Case study: a computed minibinder for a TorD family chaperone

The most distinctive residue of this site is a leucine on a loop of the target, held out where a partner can cover it. Around it lie more apolar side chains, but also an arginine, a glutamate and an aspartate, so a binder has to satisfy grease and charge side by side. The target is a cytoplasmic chaperone TorD family protein from Desulfovibrionales, and the sequence used may be one domain of it. The binder is a minibinder of 68 residues. Everything said here about structure and binding is calculated, and nothing has been measured.

Target sequence: MPDSHTGKRAEIADNETLAALRDFFAATGAADLRDAASRIAAATGSPLPAETDWTTAEYLFNRLFVGPAAVPAPPYASAYGDDESLLMGKPAQAARQAYRSMGLAVPRQGTIPDDHLAFELDAVLALRSLAEASPSSPAGPHAAFITDHMACWLPRFIQAVRANLPSGTAEGMPGPPEHTVCPVTLAVDTLAAWLDEETRSMAASSPHSQNTNSKEE
Starting binder: MKLSDLTRKKLKELGIDYKEEKDEDGDIILIPKNADGEILEDIYIKQTSENSAKIYNTKYHTTLELRL

The leucine is target Leu104. In the starting design it is covered by binder Leu64, on the final strand, which also packs on target Val106, Phe119 and Asp122. Along the same strand, the backbones of binder Glu65 and Arg67 pair with target Ala105 and Gly103. Binder Tyr60 lies against target Asn15, Glu16 and Ala19. Binder Ile55, Ile43, Leu40 and Ile16 cover the helix that carries target Ser129, Leu130, Glu132 and Ala133, and the backbone of binder Leu14 bonds to target Ser134. This starting design is the first reference. Each design below is compared with the reference of its moment.

The first design combines N34L and Y60R, both in loops of the binder. Asn34 only grazes target Glu132 and Ala133. Tyr60 packs on target Asn15, Glu16 and Ala19, and its backbone hydrogen-bonds to target Arg22. The design ranks lower than the reference, which stays in place. The model does not settle on a position for either new side chain, so no new contacts can be described. Arginine lacks the broad aromatic face of tyrosine, which may matter here, but the two swaps are not separated.

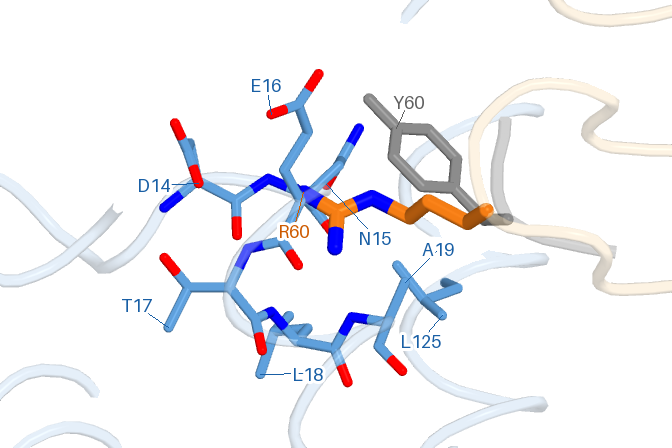
Y60R laid onto the earlier design's pose, near target Asn15, Glu16 and Ala19, with the old side chain gray, the new one orange and the target's residues blue. In every panel, a dashed line is a polar contact in that particular model; some don't hold up in repeat predictions, and the text doesn't count them.

The next design carries G15S and L64K. Gly15, in a loop, brushes target Ala133 and Ser134. Leu64 is the residue over target Leu104, with Tyr99, Ala105, Val106, Phe119, Asp122 and Ala123 also in reach. Predicted affinity decreases, and the reference is kept. Neither new residue has a reliable modelled position. A likely reason is that lysine brings a charge to a largely apolar pocket, though G15S may contribute.

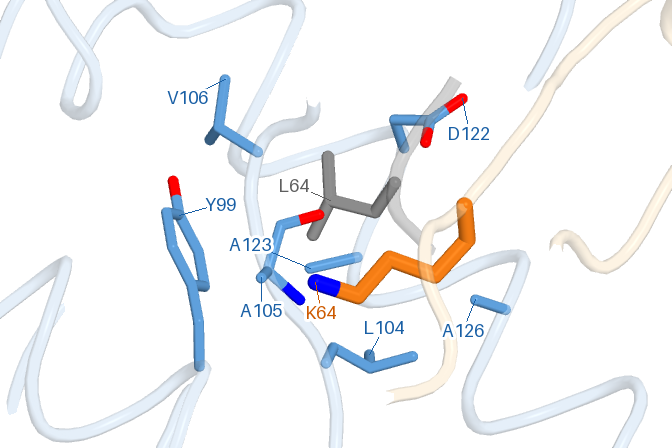
L64K laid onto the earlier design's pose, near target Leu104, Val106 and Asp122.

H61M is tried alone. His61 begins the final strand and meets the target through its backbone, which hydrogen-bonds to Arg22. The design is predicted to bind about as well as the reference, so the swap is not carried forward. Met61 keeps the same backbone bond, which probably explains why the side chain matters little. Next door, Tyr60 gains a hydrogen bond to target Asn15 and packing on Leu125, but loses its packing on Glu16.

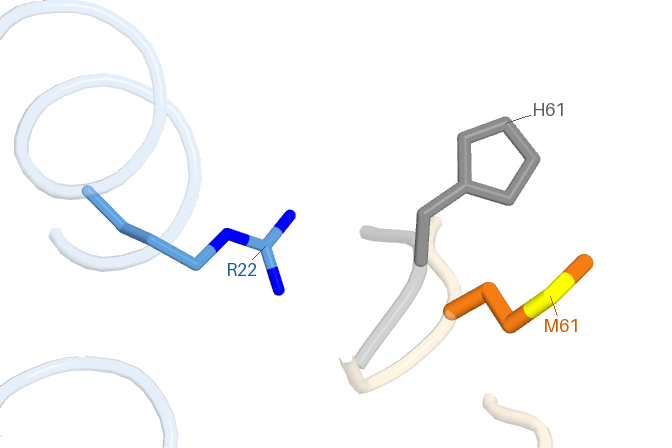
H61M beside target Arg22.

N57A and L66N come together. Asn57, on the fourth strand, lightly touches target Ser129. Leu66, on the final strand, lightly touches Gly103, Leu104 and Leu130. This pair is computed to be unfavorable, and the reference stands. The new side chains cannot be placed with confidence. Asparagine is more polar than leucine and so less suited to lie near two target leucines, but the contribution of N57A is unknown.

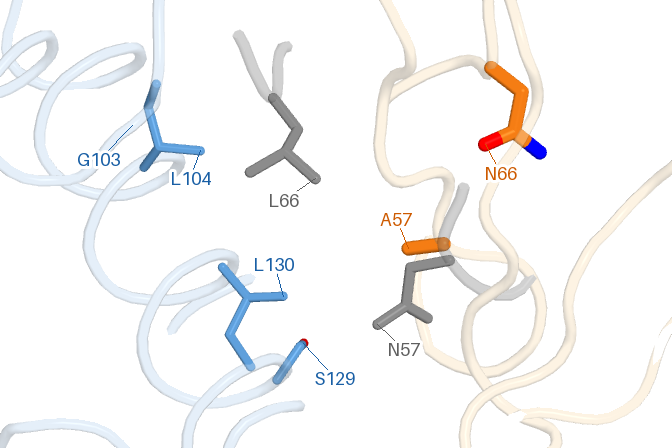
L66N and N57A laid onto the earlier design's pose, near target Gly103, Leu104, Ser129 and Leu130.

I55L changes only the branching of one side chain on the fourth strand. Ile55 packs on target Leu130. The design ranks far higher, and Leu55 is carried forward in a new reference. Leu55 packs on target Ser129 as well as Leu130, and binder Ile43 gains packing on Glu132. There are losses too: Ile16 leaves Leu130, Leu64 leaves Tyr99, and the backbone of Thr63 gives up its bond to Asp122. Since the swap stands alone, the predicted gain belongs to it, perhaps because leucine's shape fits better against this helix.

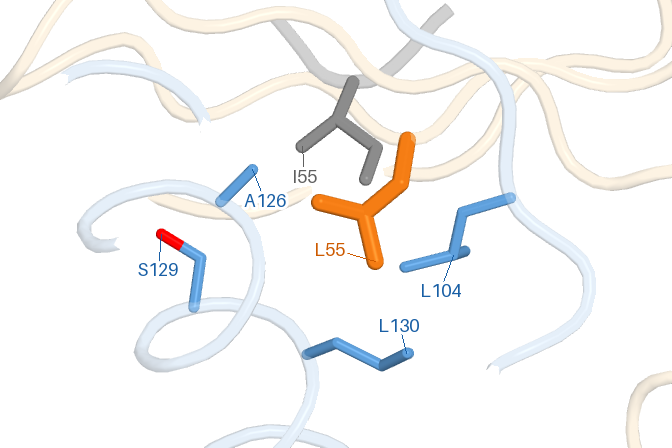
I55L against target Leu104, Ala126, Ser129 and Leu130.

D42N and L66I are added to that reference. Asp42, in a loop, has no steady contact with the target, and Leu66 now grazes only Gly103. Predicted affinity is much lower, and neither swap is kept. Asn42 still has no steady contact, while Ile66 lightly touches target Gly103 and Leu130. Elsewhere, Tyr60 loses its backbone bond to Arg22, Thr62 its packing on Ala126 and Ile43 its packing on Glu132, although Thr63 regains bonds to Asp122. The design does not show which swap is responsible.

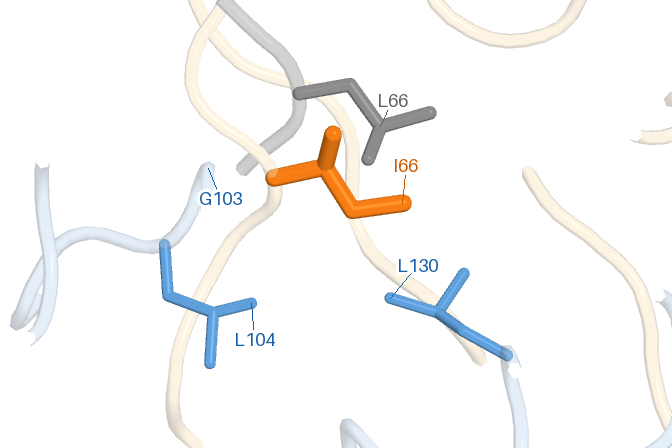
L66I near target Gly103, Leu104 and Leu130.

L40H and R67F follow. Leu40, in a loop, packs on target Glu132 and Ala133. Arg67, near the end of the final strand, packs on target Gly103 and sits close to Arg100, which has the same charge. The design ranks lower, and the reference remains. The local contacts do not explain this. Phe67 packs on Arg100, Gly103, Leu104 and Ala105 and removes the like charge, and His40 hydrogen-bonds to Glu132. His40 does lose the packing on Ala133, but that is a thin basis for a verdict on either swap.

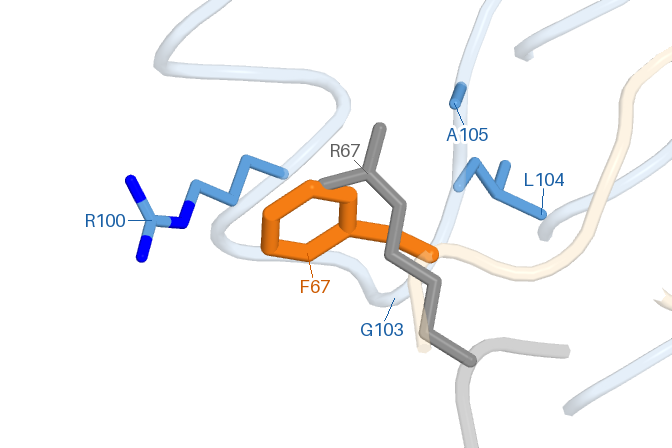
R67F against target Arg100, Gly103, Leu104 and Ala105.

L14D is a single swap on the first helix. Leu14 hydrogen-bonds to target Ser134 through its backbone. The design is predicted to bind much worse, so leucine stays. Asp14 keeps the backbone bond, and Thr63 and Leu64 even gain bonds to target Asp122, while Ile43 loses its packing on Glu132. The trouble is therefore more likely to lie in the side chain, where a negative charge replaces an apolar group.

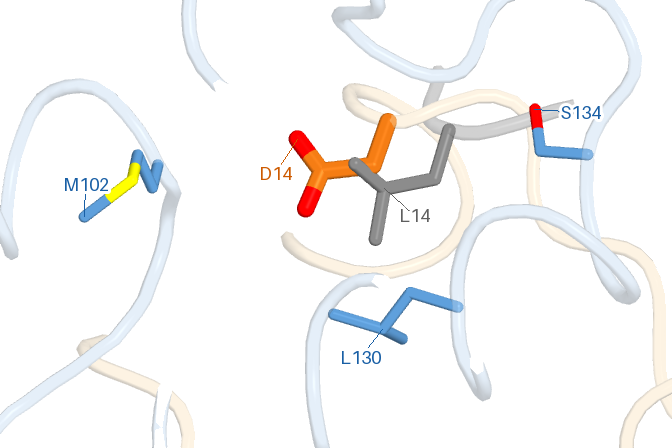
L14D near target Met102, Leu130 and Ser134.

L55I and L64M are paired next. The first returns position 55 to isoleucine, giving up a leucine that packs on target Ser129 and Leu130. The second alters the residue that now packs on Leu104, Val106 and Ala126. Predicted affinity falls a long way, and the reference is unchanged. Ile55 touches only Leu130. Met64 reaches Tyr99, Val106, Phe119, Asp122, Ala123 and Ala126, but no longer packs on Leu104. The backbone of Leu14 also loses its bond to Ser134. The return to isoleucine could account for much of the drop, since the reverse swap alone brings a large predicted gain, so methionine cannot be judged here.

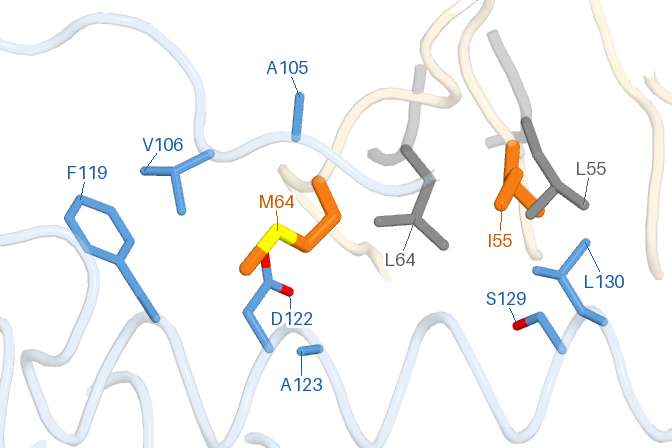
L64M and L55I near target Val106, Asp122, Ser129 and Leu130.

I16N and L40A both fall in binder loops. Ile16 packs on target Ala133 and Ser134, and Leu40 on Glu132 and Ala133. The combination is computed to be highly unfavorable, and it is set aside. Asn16 forms a hydrogen bond to Ser134 but no longer packs on Ala133, and Ala40 only grazes Ala133. Binder Pro32 also leaves Ala133, and Ile43 leaves Glu132. Both swaps remove apolar bulk near Ala133, a plausible shared cause.

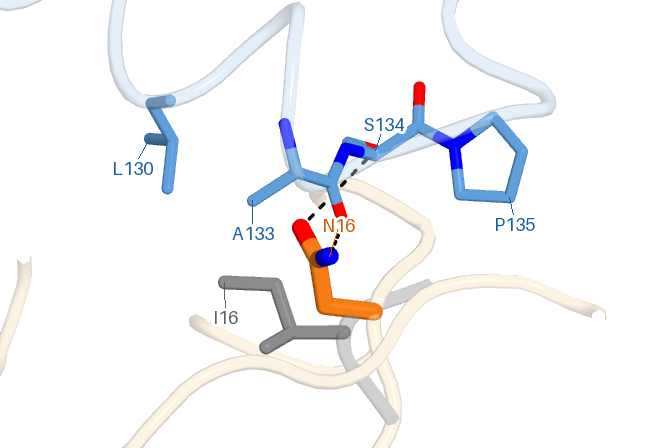
I16N near target Leu130, Ala133, Ser134 and Pro135.

K54R and L66I come as a pair, the second having already appeared beside D42N. Lys54, on the fourth strand, has no steady contact with the target, and Leu66 lightly touches Gly103. The design ranks higher, and both swaps enter the new reference. Arg54 packs on target Pro107 and Ile66 on Leu104. The side chain of Lys10 now hydrogen-bonds to the backbone of Met102, and that of Thr62 to the backbone of Asp122. The added contacts fit the predicted gain, but it belongs to the pair: Ile66 does not rescue the design with Asn42.

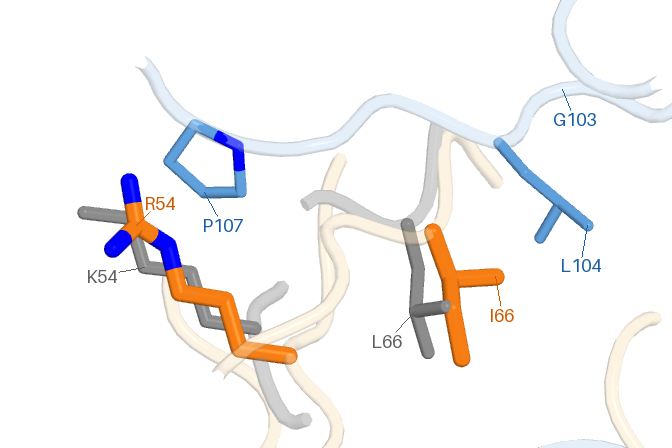
L66I and K54R near target Gly103, Leu104 and Pro107.

D5E lengthens an acidic side chain on the first helix by one carbon. Asp5 has no steady contact with the target. Predicted affinity is much lower, and Asp5 is retained. Glu5 does not touch the target either. Elsewhere, Lys10 loses its bond to Met102 and Ile43 its packing on Glu132, while Glu65 moves its packing from Ala105 to Pro107 and Arg67 gains packing on Ala105. Nothing at position 5 itself explains so large a drop.

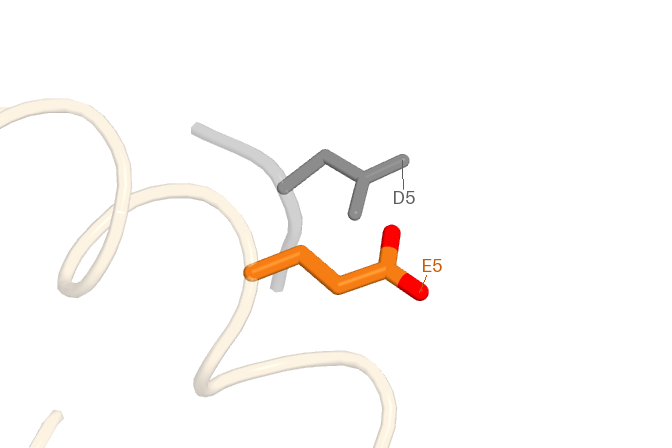
D5E, with the old binder laid onto the new pose and no target residue close enough to be drawn.

L14E and L64M are combined. Leu14 again offers its backbone to target Ser134, and Leu64 packs on Leu104, Val106, Ala126, Leu127 and Leu130. The design ranks far lower, and the reference holds. Glu14 keeps the backbone bond. Met64 stays on Leu104, Ala126 and Leu130 but loses Val106 and Leu127. Lys10, Arg54 and Glu65 lose their contacts with Met102, Pro107 and Ala105. An acid at position 14 is also unfavorable on its own, as Asp14 shows, so the share due to methionine remains open.

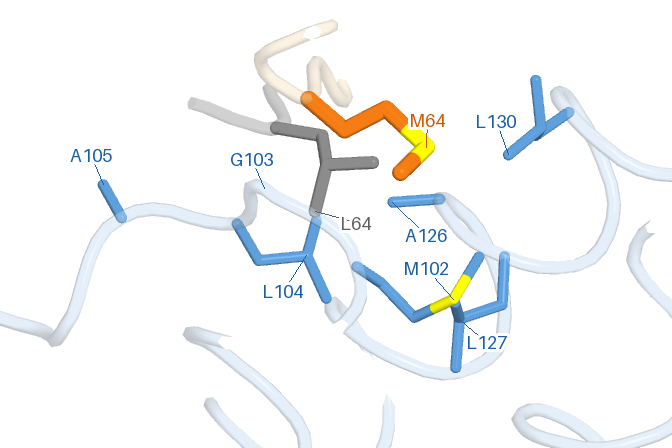
L64M near target Leu104, Ala105, Ala126, Leu127 and Leu130.

K10D and N34I are introduced together. The side chain of Lys10, on the first helix, hydrogen-bonds to the backbone of target Met102. Asn34 lightly touches Glu132 and Pro135. The design is predicted to bind much worse, and neither swap is kept. Both new side chains lack a dependable position in the model. Aspartate is shorter than lysine and opposite in charge, so it is unlikely to replace that bond, but the effect of N34I is not isolated.

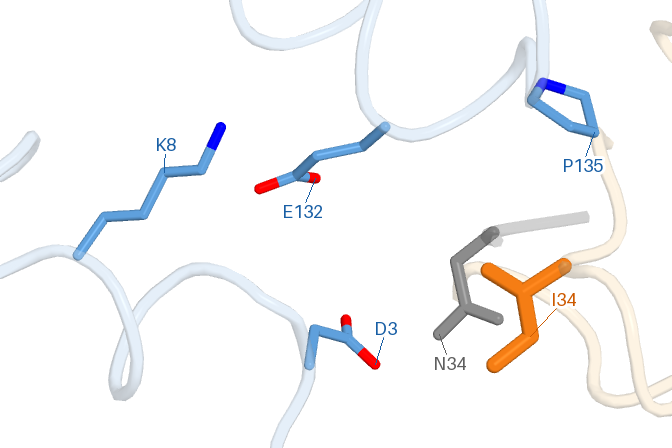
N34I near target Asp3, Lys8, Glu132 and Pro135.

N57K and Y60D revisit two positions. Asn57 now hydrogen-bonds to target Ser129, and Tyr60 still packs on Asn15, Glu16 and Ala19 with its backbone bonded to Arg22. Predicted affinity decreases sharply, leaving the reference as it was. No trustworthy placement emerges for Lys57 or Asp60. Aspartate, like the arginine tried earlier, lacks tyrosine's aromatic ring, which may be part of the cause.

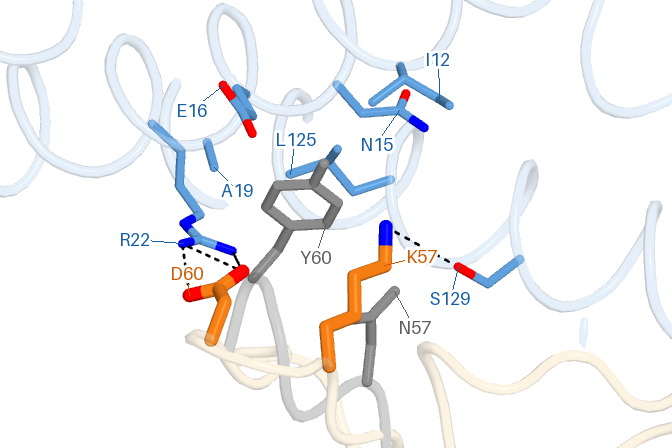
Y60D and N57K near target Asn15, Glu16, Ala19, Arg22 and Ser129.

I43M and T63P affect two strands. Ile43, on the third, packs on target Ser129 and Glu132. Thr63, on the final one, lightly touches Val106, Pro107 and Ala126. The pair is computed to be strongly unfavorable, and the reference is kept. The new residues have no clear modelled position. Proline generally fits poorly within a strand because its backbone has no N-H to offer, a reasonable suspicion here, though I43M may also contribute.

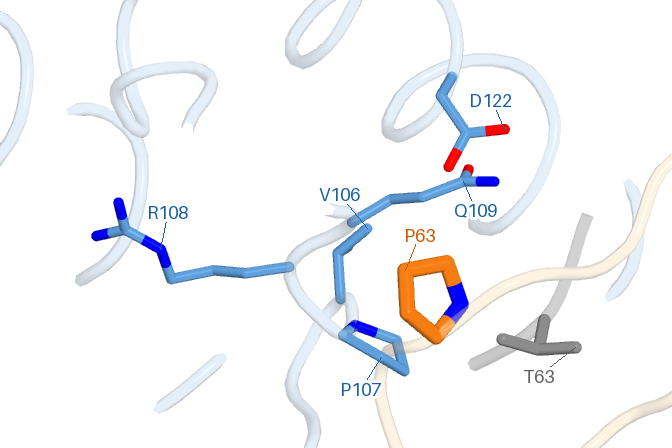
T63P laid onto the earlier design's pose, near target Val106, Pro107 and Asp122.

S4T adds one methyl group near the start of the binder. Ser4 has no steady contact with the target. The design ranks much lower, and serine remains. Thr4 makes no steady contact either. Lys10, Ile43 and Arg54 lose their contacts with Met102, Glu132 and Pro107, while the backbones of His61 and Thr63 gain bonds to Arg22 and Asp122. The mixed changes do not show why the swap costs so much.

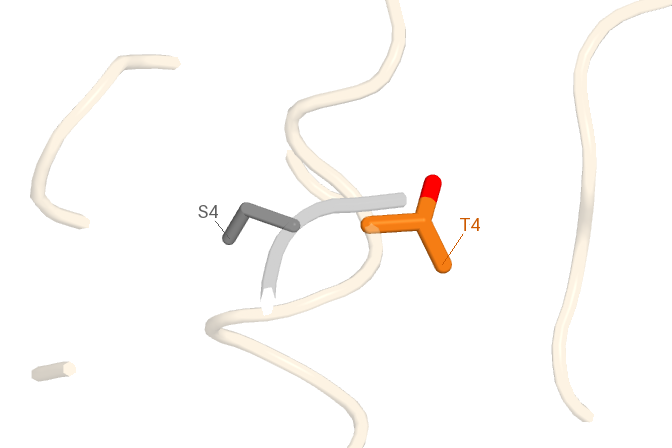
S4T, with the old binder laid onto the new pose and no target residue close enough to be drawn.

L40K and L55E each put a charge where a leucine sits. Leu40 packs on target Glu132 and Ala133, and Leu55 on Ser129 and Leu130. Predicted affinity is far lower, and both leucines stay. The model leaves the new side chains without a firm position. Glutamate's charge is a poor match for Leu130, a likely contributor, but the swaps are not tested apart.

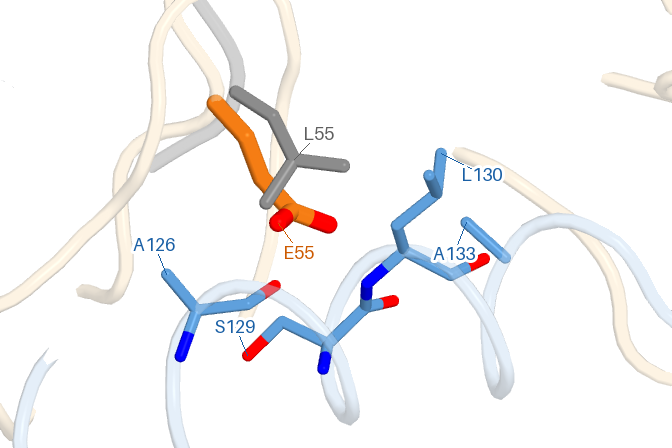
L55E laid onto the earlier design's pose, near target Ala126, Ser129, Leu130 and Ala133.

The best design overall is therefore the reference carrying I55L, K54R and L66I. It ranks far higher than the starting design, and its interface is modelled with confidence.

Final binder: MKLSDLTRKKLKELGIDYKEEKDEDGDIILIPKNADGEILEDIYIKQTSENSARLYNTKYHTTLEIRL

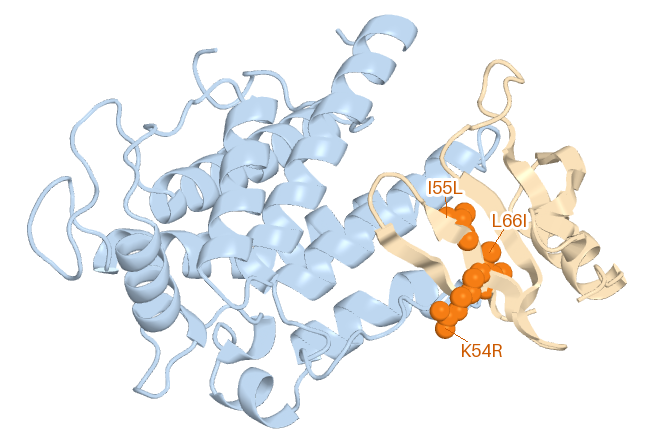
The whole final complex, with the target pale blue, the binder pale orange and the side chains that differ from the start shown as orange spheres.

What this target wants, as far as the predictions go, is an apolar core with a few well-placed polar contacts around it. Position 55 gives the clearest lesson: leucine is favored over isoleucine against target Ser129 and Leu130. Position 14 favors leucine over an acid, even though its listed contact is made by the backbone. Leucine at 64, over target Leu104, and at 40, beside Glu132 and Ala133, also looks worth keeping, as do isoleucine at 16 and 43, but every alternative there was tested in company.

At the edges, the predictions favor tyrosine at 60 for the surface of Asn15, Glu16 and Ala19, and lysine at 10 for the backbone of Met102, again with some doubt from paired swaps. Arginine at 54 and isoleucine at 66 are favored together, reaching Pro107 and Leu104. Position 61 tolerates histidine or methionine, since its backbone makes the contact.

The main things to avoid are charges facing the apolar patch, loss of bulk near Ala133 and, more tentatively, proline in the final strand. Added contact is no guarantee, as the design with Phe67 shows. Nor are positions away from the target free to change: small swaps at 4 and 5 carry large predicted costs that the contacts do not explain.